Interviewer: A loop tyrosine, set between a glutamate and a proline, stands out at this site on phage tail assembly chaperone protein E (also called 41 or 14) from Rhodobacterales. The binder is an antibody Fv.

The target, possibly one domain of the protein, reads: MAHTETYTLEYPFTHKGEEVTELTIRRPKMRDLKKFEAIKDKMKKSFTMLSDLAEIGPDTVEELDPVDFNAASVMIAGFLGVSEEEIQKISGQFPSS

The starting design reads: VH: QVQLVQSGAEVKKPGSSVKVSCKASGGSLIDFEISWVRQAPGQGLEYLGWIGLVNGMTKYNEKFKGRVTITADKSTSTAYMELSSLRSEDTAVYYCARIDLSNGKAVPFKYWGQGTMVTVSS VL: DVVMTQSPLSLPVTLGQPASISCRSSQSLLYSNGVNYLYWFQQRPGQSPRRLIYKASNLASGVPDRFSGSGSGTDFTLKISRVEAEDVGVYYCMQALQFPYTFGQGTKLEIK

Predicted structure:
Amino acid sequence: MAHTETYTLEYPFTHKGEEVTELTIRRPKMRDLKKFEAIKDKMKKSFTMLSDLAEIGPDTVEELDPVDFNAASVMIAGFLGVSEEEIQKISGQFPSS
Amino acid sequence: QVQLVQSGAEVKKPGSSVKVSCKASGGSLIDFEISWVRQAPGQGLEYLGWIGLVNGMTKYNEKFKGRVTITADKSTSTAYMELSSLRSEDTAVYYCARIDLSNGKAVPFKYWGQGTMVTVSS
Amino acid sequence: DVVMTQSPLSLPVTLGQPASISCRSSQSLLYSNGVNYLYWFQQRPGQSPRRLIYKASNLASGVPDRFSGSGSGTDFTLKISRVEAEDVGVYYCMQALQFPYTFGQGTKLEIK
Repeated sequence: MAHTETYTLEYPFTHKGEEVTELTIRRPKMRDLKKFEAIKDKMKKSFTMLSDLAEIGPDTVEELDPVDFNAASVMIAGFLGVSEEEIQKISGQFPSS
Repeated sequence: QVQLVQSGAEVKKPGSSVKVSCKASGGSLIDFEISWVRQAPGQGLEYLGWIGLVNGMTKYNEKFKGRVTITADKSTSTAYMELSSLRSEDTAVYYCARIDLSNGKAVPFKYWGQGTMVTVSS
Repeated sequence: DVVMTQSPLSLPVTLGQPASISCRSSQSLLYSNGVNYLYWFQQRPGQSPRRLIYKASNLASGVPDRFSGSGSGTDFTLKISRVEAEDVGVYYCMQALQFPYTFGQGTKLEIK
């Protein structure tokens, strides 16, 4: 069962006829971490992480107010930190700290 | 509770630069948005810009014509504001303020630094 | 930029009496979600600003209930029901709908 957290938009909007008022952000899997680590551009990485983990299209991410994009990124960083910590408790083979 | 501690007062000459720091401590130090606001003596408040510490996204008030640069060091939970090509009208107290995330919702401007006086003397 | 205009700029008040501060914006602050992105801050002498009211009418945590905010669109009001000595300072409205965020000129509240 995937763990999720909900972020309520400060500036909700309508995109392609659908109202966006909140983001439901899931906990990353190792597949996600592998994908994200391959992205070198910080902004492209942030966009991809939010699109994937909130399960919304890239065009919807582009419509977010910067305040909301940044707040969602803080929530995702919390998930990524916990996920990396859990992996490091398994000794040996983790390729990044 | 969260505290924002800023660097000390500075006296600068016109044409030079100043870099003011804002260190966040207490509570969860997961990256937050830091805003910068200034107040000239006897005058009101003026918004400079902000930085999101997770991804380094910045947004600047265009009034400053690229003279403002806001950066951060995630390892020390410190944001910096650099103002270049200083003029006498840049004499002001510079404040940092922060936007927190609480219960899945943004909480803007809850915490402010103590202010940093920057004096530009001709 | 959205221009924020406060009145009065100076407000002498007798202790225990009410005070009222007006703030007008050059553009509507009412967003499509029905929320007005208008904030009120208090700056006591020698101190940093403190958030009093967010989104026009919501009292910030730890702020006494003698403070209240009202208004919508372009016209907003901060009220203090009974002024106390610790209320001395400068009060600012700020809009947070359109970047850059902008402040009113400030209203200096003093005890007569």

How do they meet?

Designer: Every structure and binding change here is computed, not measured. Numbering is sequential along each chain, and binder residues carry VH or VL, while unlabelled ones are the target's. VL gathers around that tyrosine, Tyr11, and its neighbours Glu10 and Pro12. VH covers the strand at Tyr7 and Thr8 and the helix from Pro66 onward. Each step is compared with the template, the best design so far.

Interviewer: Does VH p.Gly52Thr reduce affinity for the target?

Designer: Yes, predicted affinity falls sharply, so the template stands. This CDR-H2 glycine just grazes Asn70, and with threonine the complex cannot be modelled reliably. There may be no room for a branched side chain so near the helix.

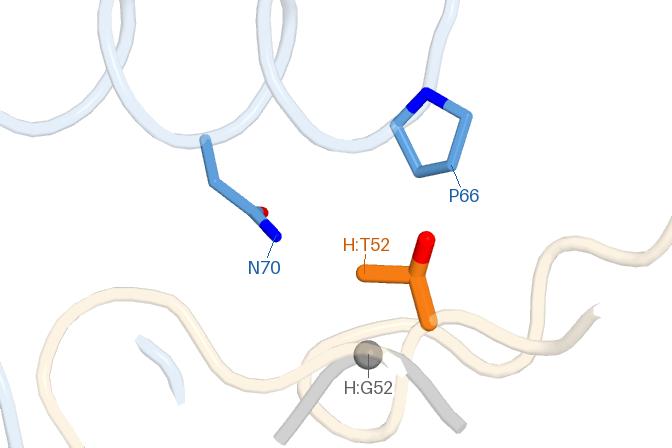
VH p.Gly52Thr with target Pro66 and Asn70, showing the old residue in gray, the new in orange and the target's in blue. In every panel, a dashed line is a polar contact in that particular model; the description keeps to bonds found in a majority of the models.

Interviewer: Would swapping the template for a variant with VH p.Glu33Ile and VH p.Leu101Ile improve our hit?

Designer: Yes, a predicted improvement, and both substitutions carry forward. In CDR-H1, VH Glu33 only skims Val67 and Asn70, whereas isoleucine rests against both. In CDR-H3, VH residue 101 trades Tyr7 and Met75 for Ala71, and elsewhere VH Met57 loses Pro66. Replacing a charge with a hydrocarbon beside Val67 plausibly helps, but neither substitution can be credited alone.

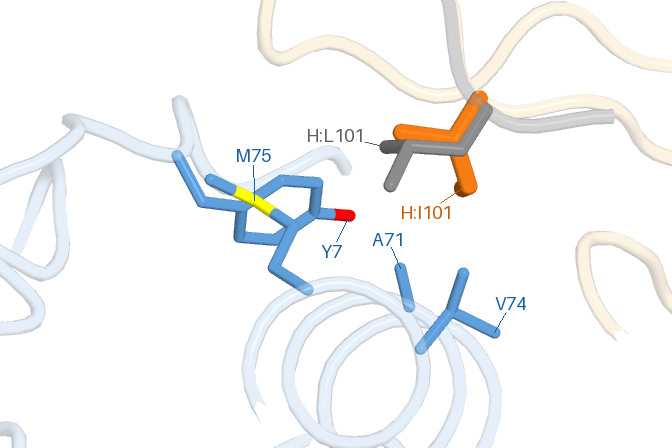
VH p.Leu101Ile with target Tyr7, Ala71, Val74 and Met75.

Interviewer: Gain, loss or no change from VH p.Trp50Val with VH p.Asn55Gln?

Designer: A large predicted loss, so neither is kept. In the template's CDR-H2, VH Trp50 lies against Pro66 and VH Asn55 hydrogen-bonds to Asn70. The variant has no dependable placement. Valine may fall short of the proline, or glutamine may overshoot its partner, or both.

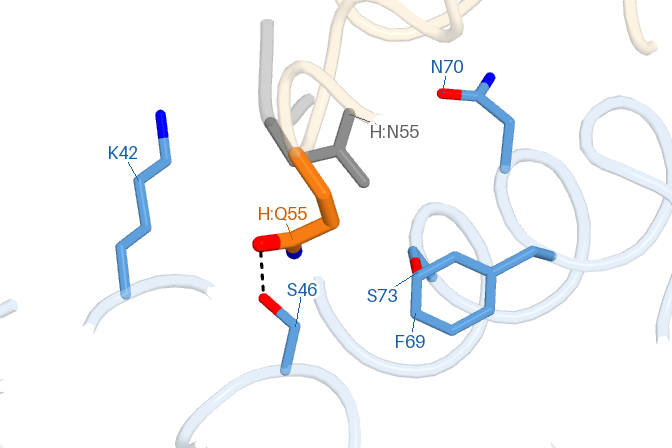
VH p.Asn55Gln with target Ser46, Phe69, Asn70 and Ser73.

Interviewer: Does VH p.Phe32Val weaken binding?

Designer: Yes, severely in the prediction, and the template is unchanged. VH Phe32, in CDR-H1, has only a glancing contact with Val74, yet the variant yields no convincing complex. That contact does not explain so large an effect.

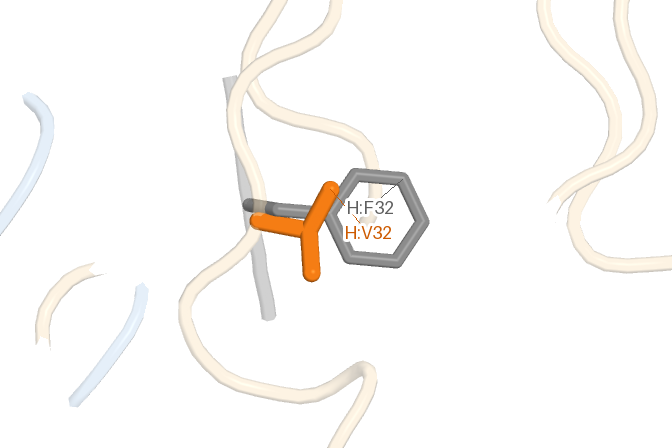
VH p.Phe32Val, with no target residue close enough to draw.

Interviewer: Is VH p.Val54Trp with VL p.Ala96Leu neutral as far as binding goes?

Designer: No, it is predicted to be very detrimental, and both are dropped. VH Val54 in CDR-H2 sits against Ser73 and Val74, while the backbone of VL Ala96 in CDR-L3 hydrogen-bonds to Tyr11. With both enlarged, the binding arrangement becomes uncertain. Crowding at either spot is a reasonable guess.

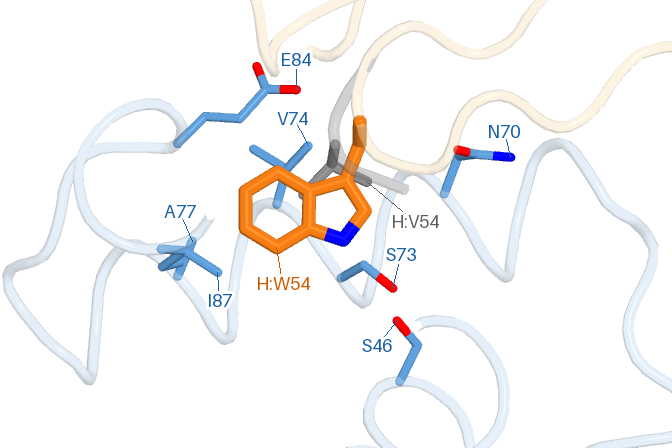
VH p.Val54Trp with target Asn70, Ser73, Val74 and Ala77.

Interviewer: Does VH p.Ala106Leu lower affinity?

Designer: No, modelled affinity rises, making this the template. The CDR-H3 alanine hardly reaches Tyr7 and Glu10. Leucine meets Glu10, Val67 and Ala71, although VH Ile33 gives up Val67. The longer nonpolar side chain seems to fill space between the target's loop and helix.

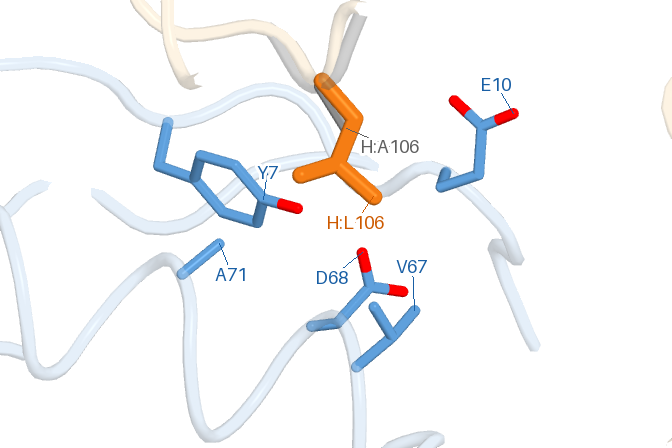
VH p.Ala106Leu with target Tyr7, Glu10, Val67 and Ala71.

Interviewer: Would moving to the VH p.Asn55Glu variant improve our hit?

Designer: No, it is a predicted setback, so asparagine stays. Its hydrogen bond to Asn70 gives way to glutamate's bonds with Ser46 and Ser73, plus contact with Phe69 and Ser73. Added contacts need not help: the Asn70 bond may be worth more, or partly burying a charge may cost too much.

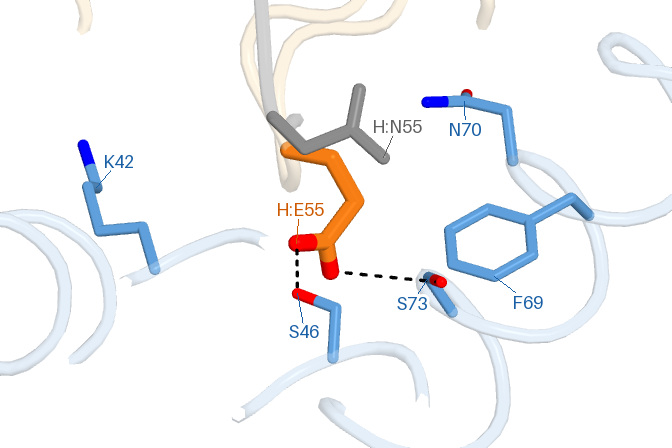
VH p.Asn55Glu with target Ser46, Phe69, Asn70 and Ser73.

Interviewer: Gain, loss or no change from VH p.Gly104Val?

Designer: A computed loss, and glycine remains. Either residue at this CDR-H3 position bonds backbone to backbone with Thr8. Valine adds contact with Thr6 and Met75, while VH Ile30 reaches Glu84 and VH Ile33 regains Val67. These gains leave the loss unexplained, though valine may strain a loop shape that glycine adopts easily.

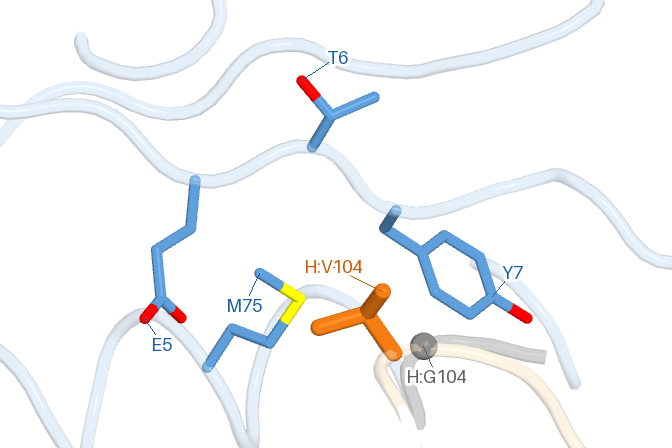
VH p.Gly104Val with target Thr6, Tyr7 and Met75.

Interviewer: Do VL p.Tyr31Ser and VL p.Tyr37Arg together weaken binding?

Designer: Yes, predicted binding is far weaker, so both CDR-L1 tyrosines stay. VL Tyr31 lies against Tyr11 and Pro12 and hydrogen-bonds to the Pro12 backbone, whereas serine makes no lasting contact. VL Arg37 keeps the tyrosine's hold on Glu10, including the bond to its backbone, and adds a salt bridge, but loses Tyr11. The charge pair apparently cannot make up for stripping aromatic cover from this loop.

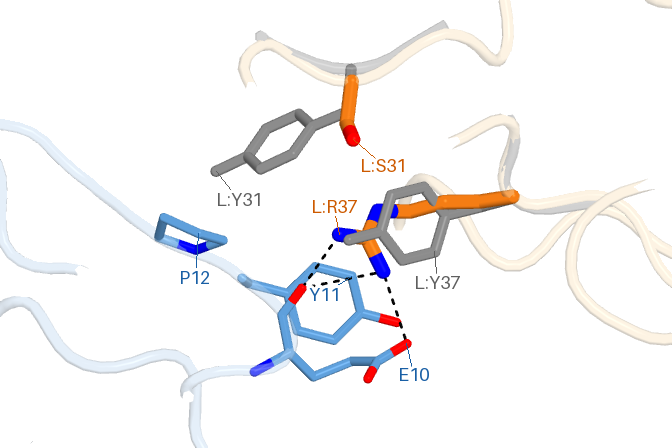
VL p.Tyr31Ser and VL p.Tyr37Arg with target Glu10, Tyr11 and Pro12, the old binder laid onto the new pose.

Interviewer: Is VH p.Ile30Leu with VH p.Ile33Arg a neutral change?

Designer: No, it is strongly detrimental in the prediction, and neither carries forward. VH Ile30 only brushes Val74, and VH Ile33 leans on Asn70. The variant cannot be placed with confidence. I suspect the long, charged arginine beside the helix, but the pairing leaves that open.

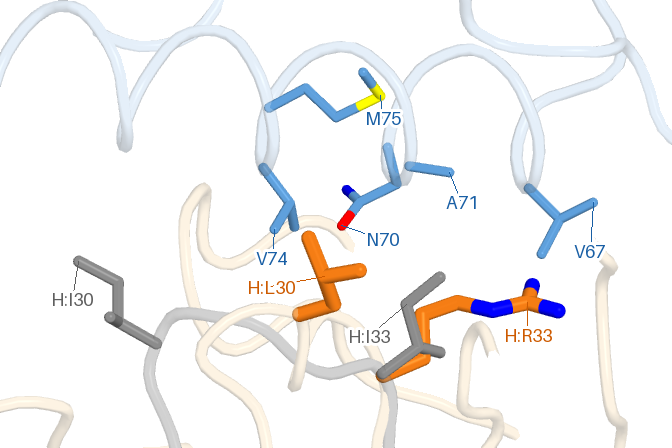
VH p.Ile30Leu and VH p.Ile33Arg laid onto the earlier pose, with target Val67, Asn70 and Val74.

Interviewer: Does VL p.Tyr31Ile reduce affinity?

Designer: Yes, expected affinity drops steeply, and the template holds. Isoleucine still touches Pro12 but loses Tyr11 and the hydrogen bond. The binder shifts, and VL Asn33 comes away from Pro12. Hydrophobicity alone seems a poor substitute for tyrosine's ring and hydroxyl.

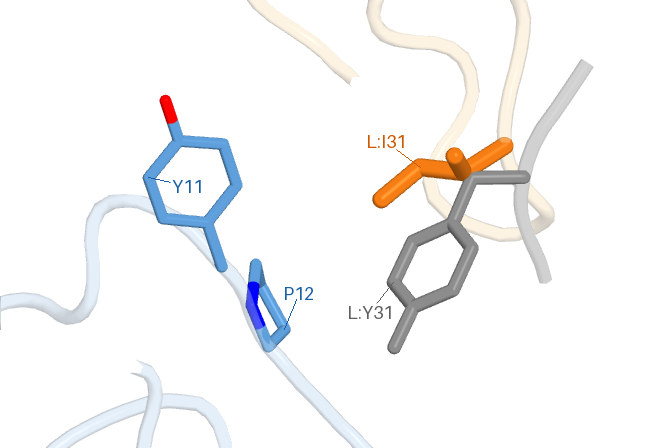
VL p.Tyr31Ile with target Tyr11 and Pro12.

Interviewer: Would taking VH p.Phe32Val with VH p.Ile101Leu improve our hit?

Designer: Yes, a modelled improvement, and the pair enters the template. VH Phe32 has no consistent contact by now, while valine nestles against Asn70, Ala71 and Val74. VH residue 101, leucine again, leaves Ala71 and Val74 for Tyr7 and keeps Met75. VH Ile33 picks up Val67, VH Leu106 trades Val67 for Tyr7, and VH Trp50 loses Asn70.

Interviewer: How does that square with the same valine faring so badly alone?

Designer: Its surroundings differ, with leucine now at both VH 101 and VH 106. Perhaps VH Leu101 vacates the patch of helix that valine needs, but no variant isolates that effect.

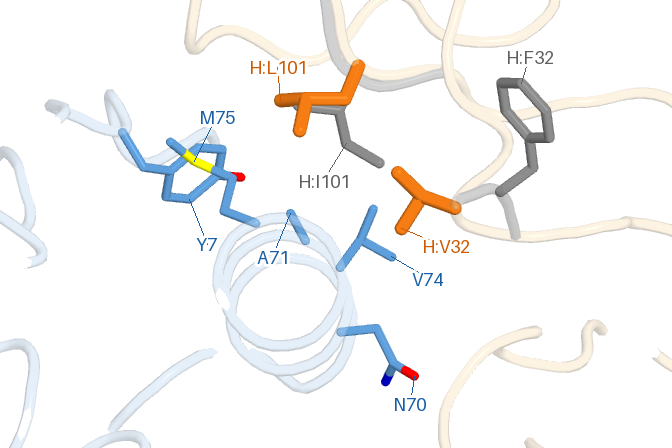
VH p.Phe32Val and VH p.Ile101Leu with target Tyr7, Asn70, Ala71, Val74 and Met75.

Interviewer: Gain, loss or no change from VH p.Leu106Ala with VL p.Tyr31Ser?

Designer: A heavy predicted loss, so both are set aside. VH Leu106 spans Tyr7, Glu10 and Ala71, and VL Tyr31 holds Tyr11 and Pro12. With both shortened, no reliable complex emerges, presumably because too much contact surface is gone.

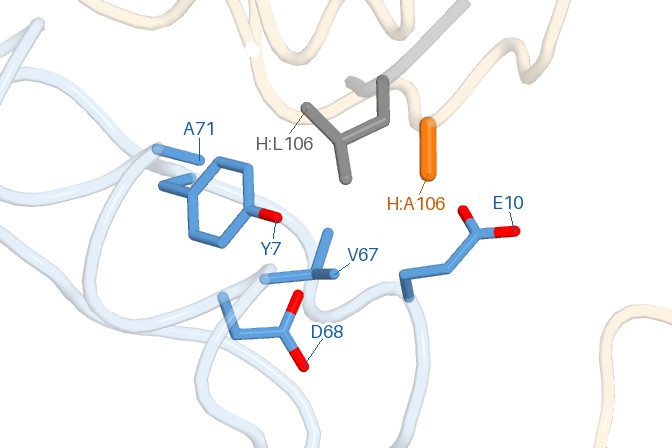
VH p.Leu106Ala laid onto the earlier pose, with target Tyr7, Glu10, Val67 and Ala71.

Interviewer: Does VL p.Ser32Val weaken binding?

Designer: No, predicted binding looks unaffected, and the template keeps serine. Either residue at this CDR-L1 position merely skirts Pro12, which suggests that its polarity matters little.

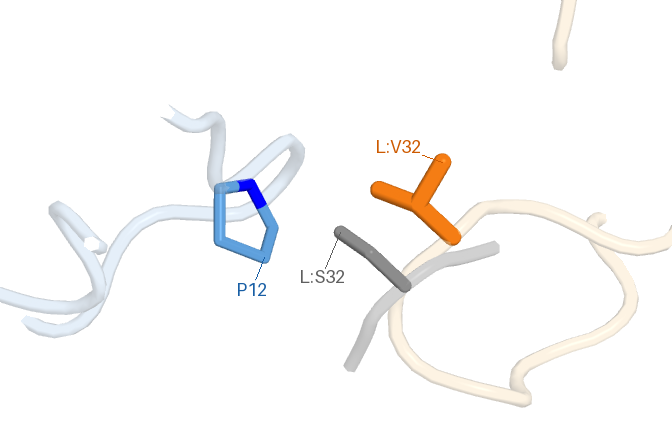
VL p.Ser32Val with target Pro12.

Interviewer: Is VL p.Tyr31Ser neutral on its own?

Designer: No, it is computed to be highly detrimental, so tyrosine stays. Without the ring against Tyr11 and Pro12 and the bond to the Pro12 backbone, the binder finds no well-defined position. This substitution could therefore account for both earlier losses that include it, though that does not show its partners to be harmless.

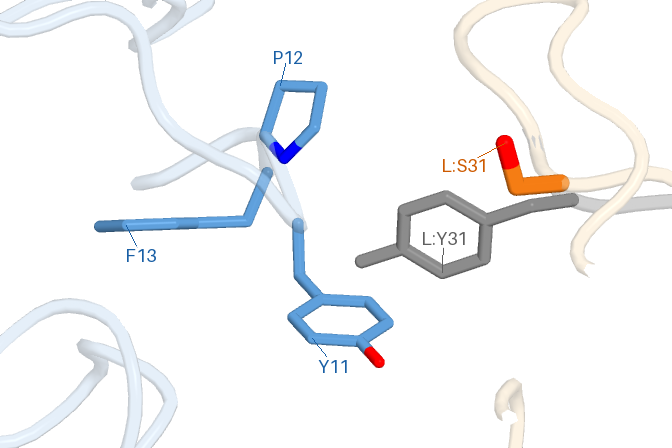
VL p.Tyr31Ser laid onto the earlier pose, with target Tyr11, Pro12 and Phe13.

Interviewer: Does VH p.Asp31Val reduce affinity?

Designer: No, predicted affinity increases, and valine joins the template. Both residues make only marginal contact with Val74, so the contacts offer no explanation. Removing a charge near a nonpolar patch, or subtly reshaping CDR-H1, might contribute.

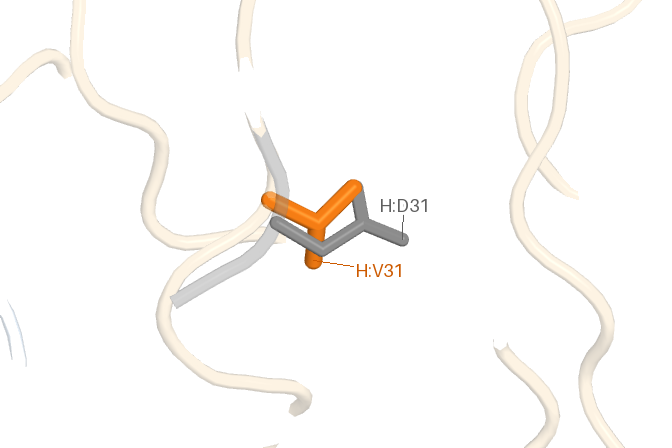
VH p.Asp31Val, with no target residue near enough to draw.

Interviewer: Which design ranks highest overall?

Designer: The one carrying VH p.Asp31Val, VH p.Phe32Val, VH p.Glu33Ile and VH p.Ala106Leu. Its predicted binding is far better than the start's, and its interface is modelled with confidence.

Its sequence is: VH: QVQLVQSGAEVKKPGSSVKVSCKASGGSLIVVIISWVRQAPGQGLEYLGWIGLVNGMTKYNEKFKGRVTITADKSTSTAYMELSSLRSEDTAVYYCARIDLSNGKLVPFKYWGQGTMVTVSS VL: DVVMTQSPLSLPVTLGQPASISCRSSQSLLYSNGVNYLYWFQQRPGQSPRRLIYKASNLASGVPDRFSGSGSGTDFTLKISRVEAEDVGVYYCMQALQFPYTFGQGTKLEIK

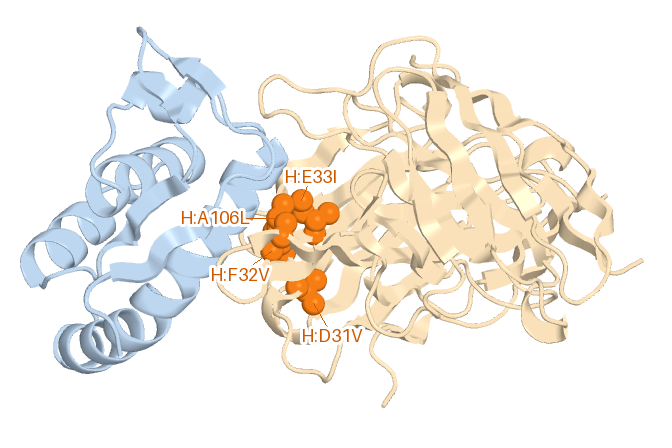
The whole final complex, with the target pale blue, the binder pale orange and side chains that differ from the start as orange spheres.

Interviewer: So what does this target want from a binder?

Designer: Along the helix and strand, the predictions favor medium-sized aliphatic side chains. VH Val32 and VH Ile33 together cover Val67, Asn70, Ala71 and Val74, VH Leu101 meets Tyr7 and Met75, and VH Leu106 bridges strand, loop and helix. VH Val32 is favored only alongside those leucines, and valine beats aspartate at VH 31. The best design also retains VH Trp50 against Pro66, VH Val54 against Ser73 and Val74, and the neutral VH Asn55 bonded to Asn70.

At the loop, the predictions favor tyrosine, most clearly at VL 31, with VL Tyr37 beside it, VL Lys55 paired with Glu10 and the VL Ala96 backbone bonded to Tyr11. They disfavor serine or isoleucine at VL 31, branched replacements for VH Gly52 and VH Gly104, and glutamate at VH 55. On the weaker evidence of paired substitutions, they also count against charge at VH 33 and extra bulk at VH 54 or VL 96.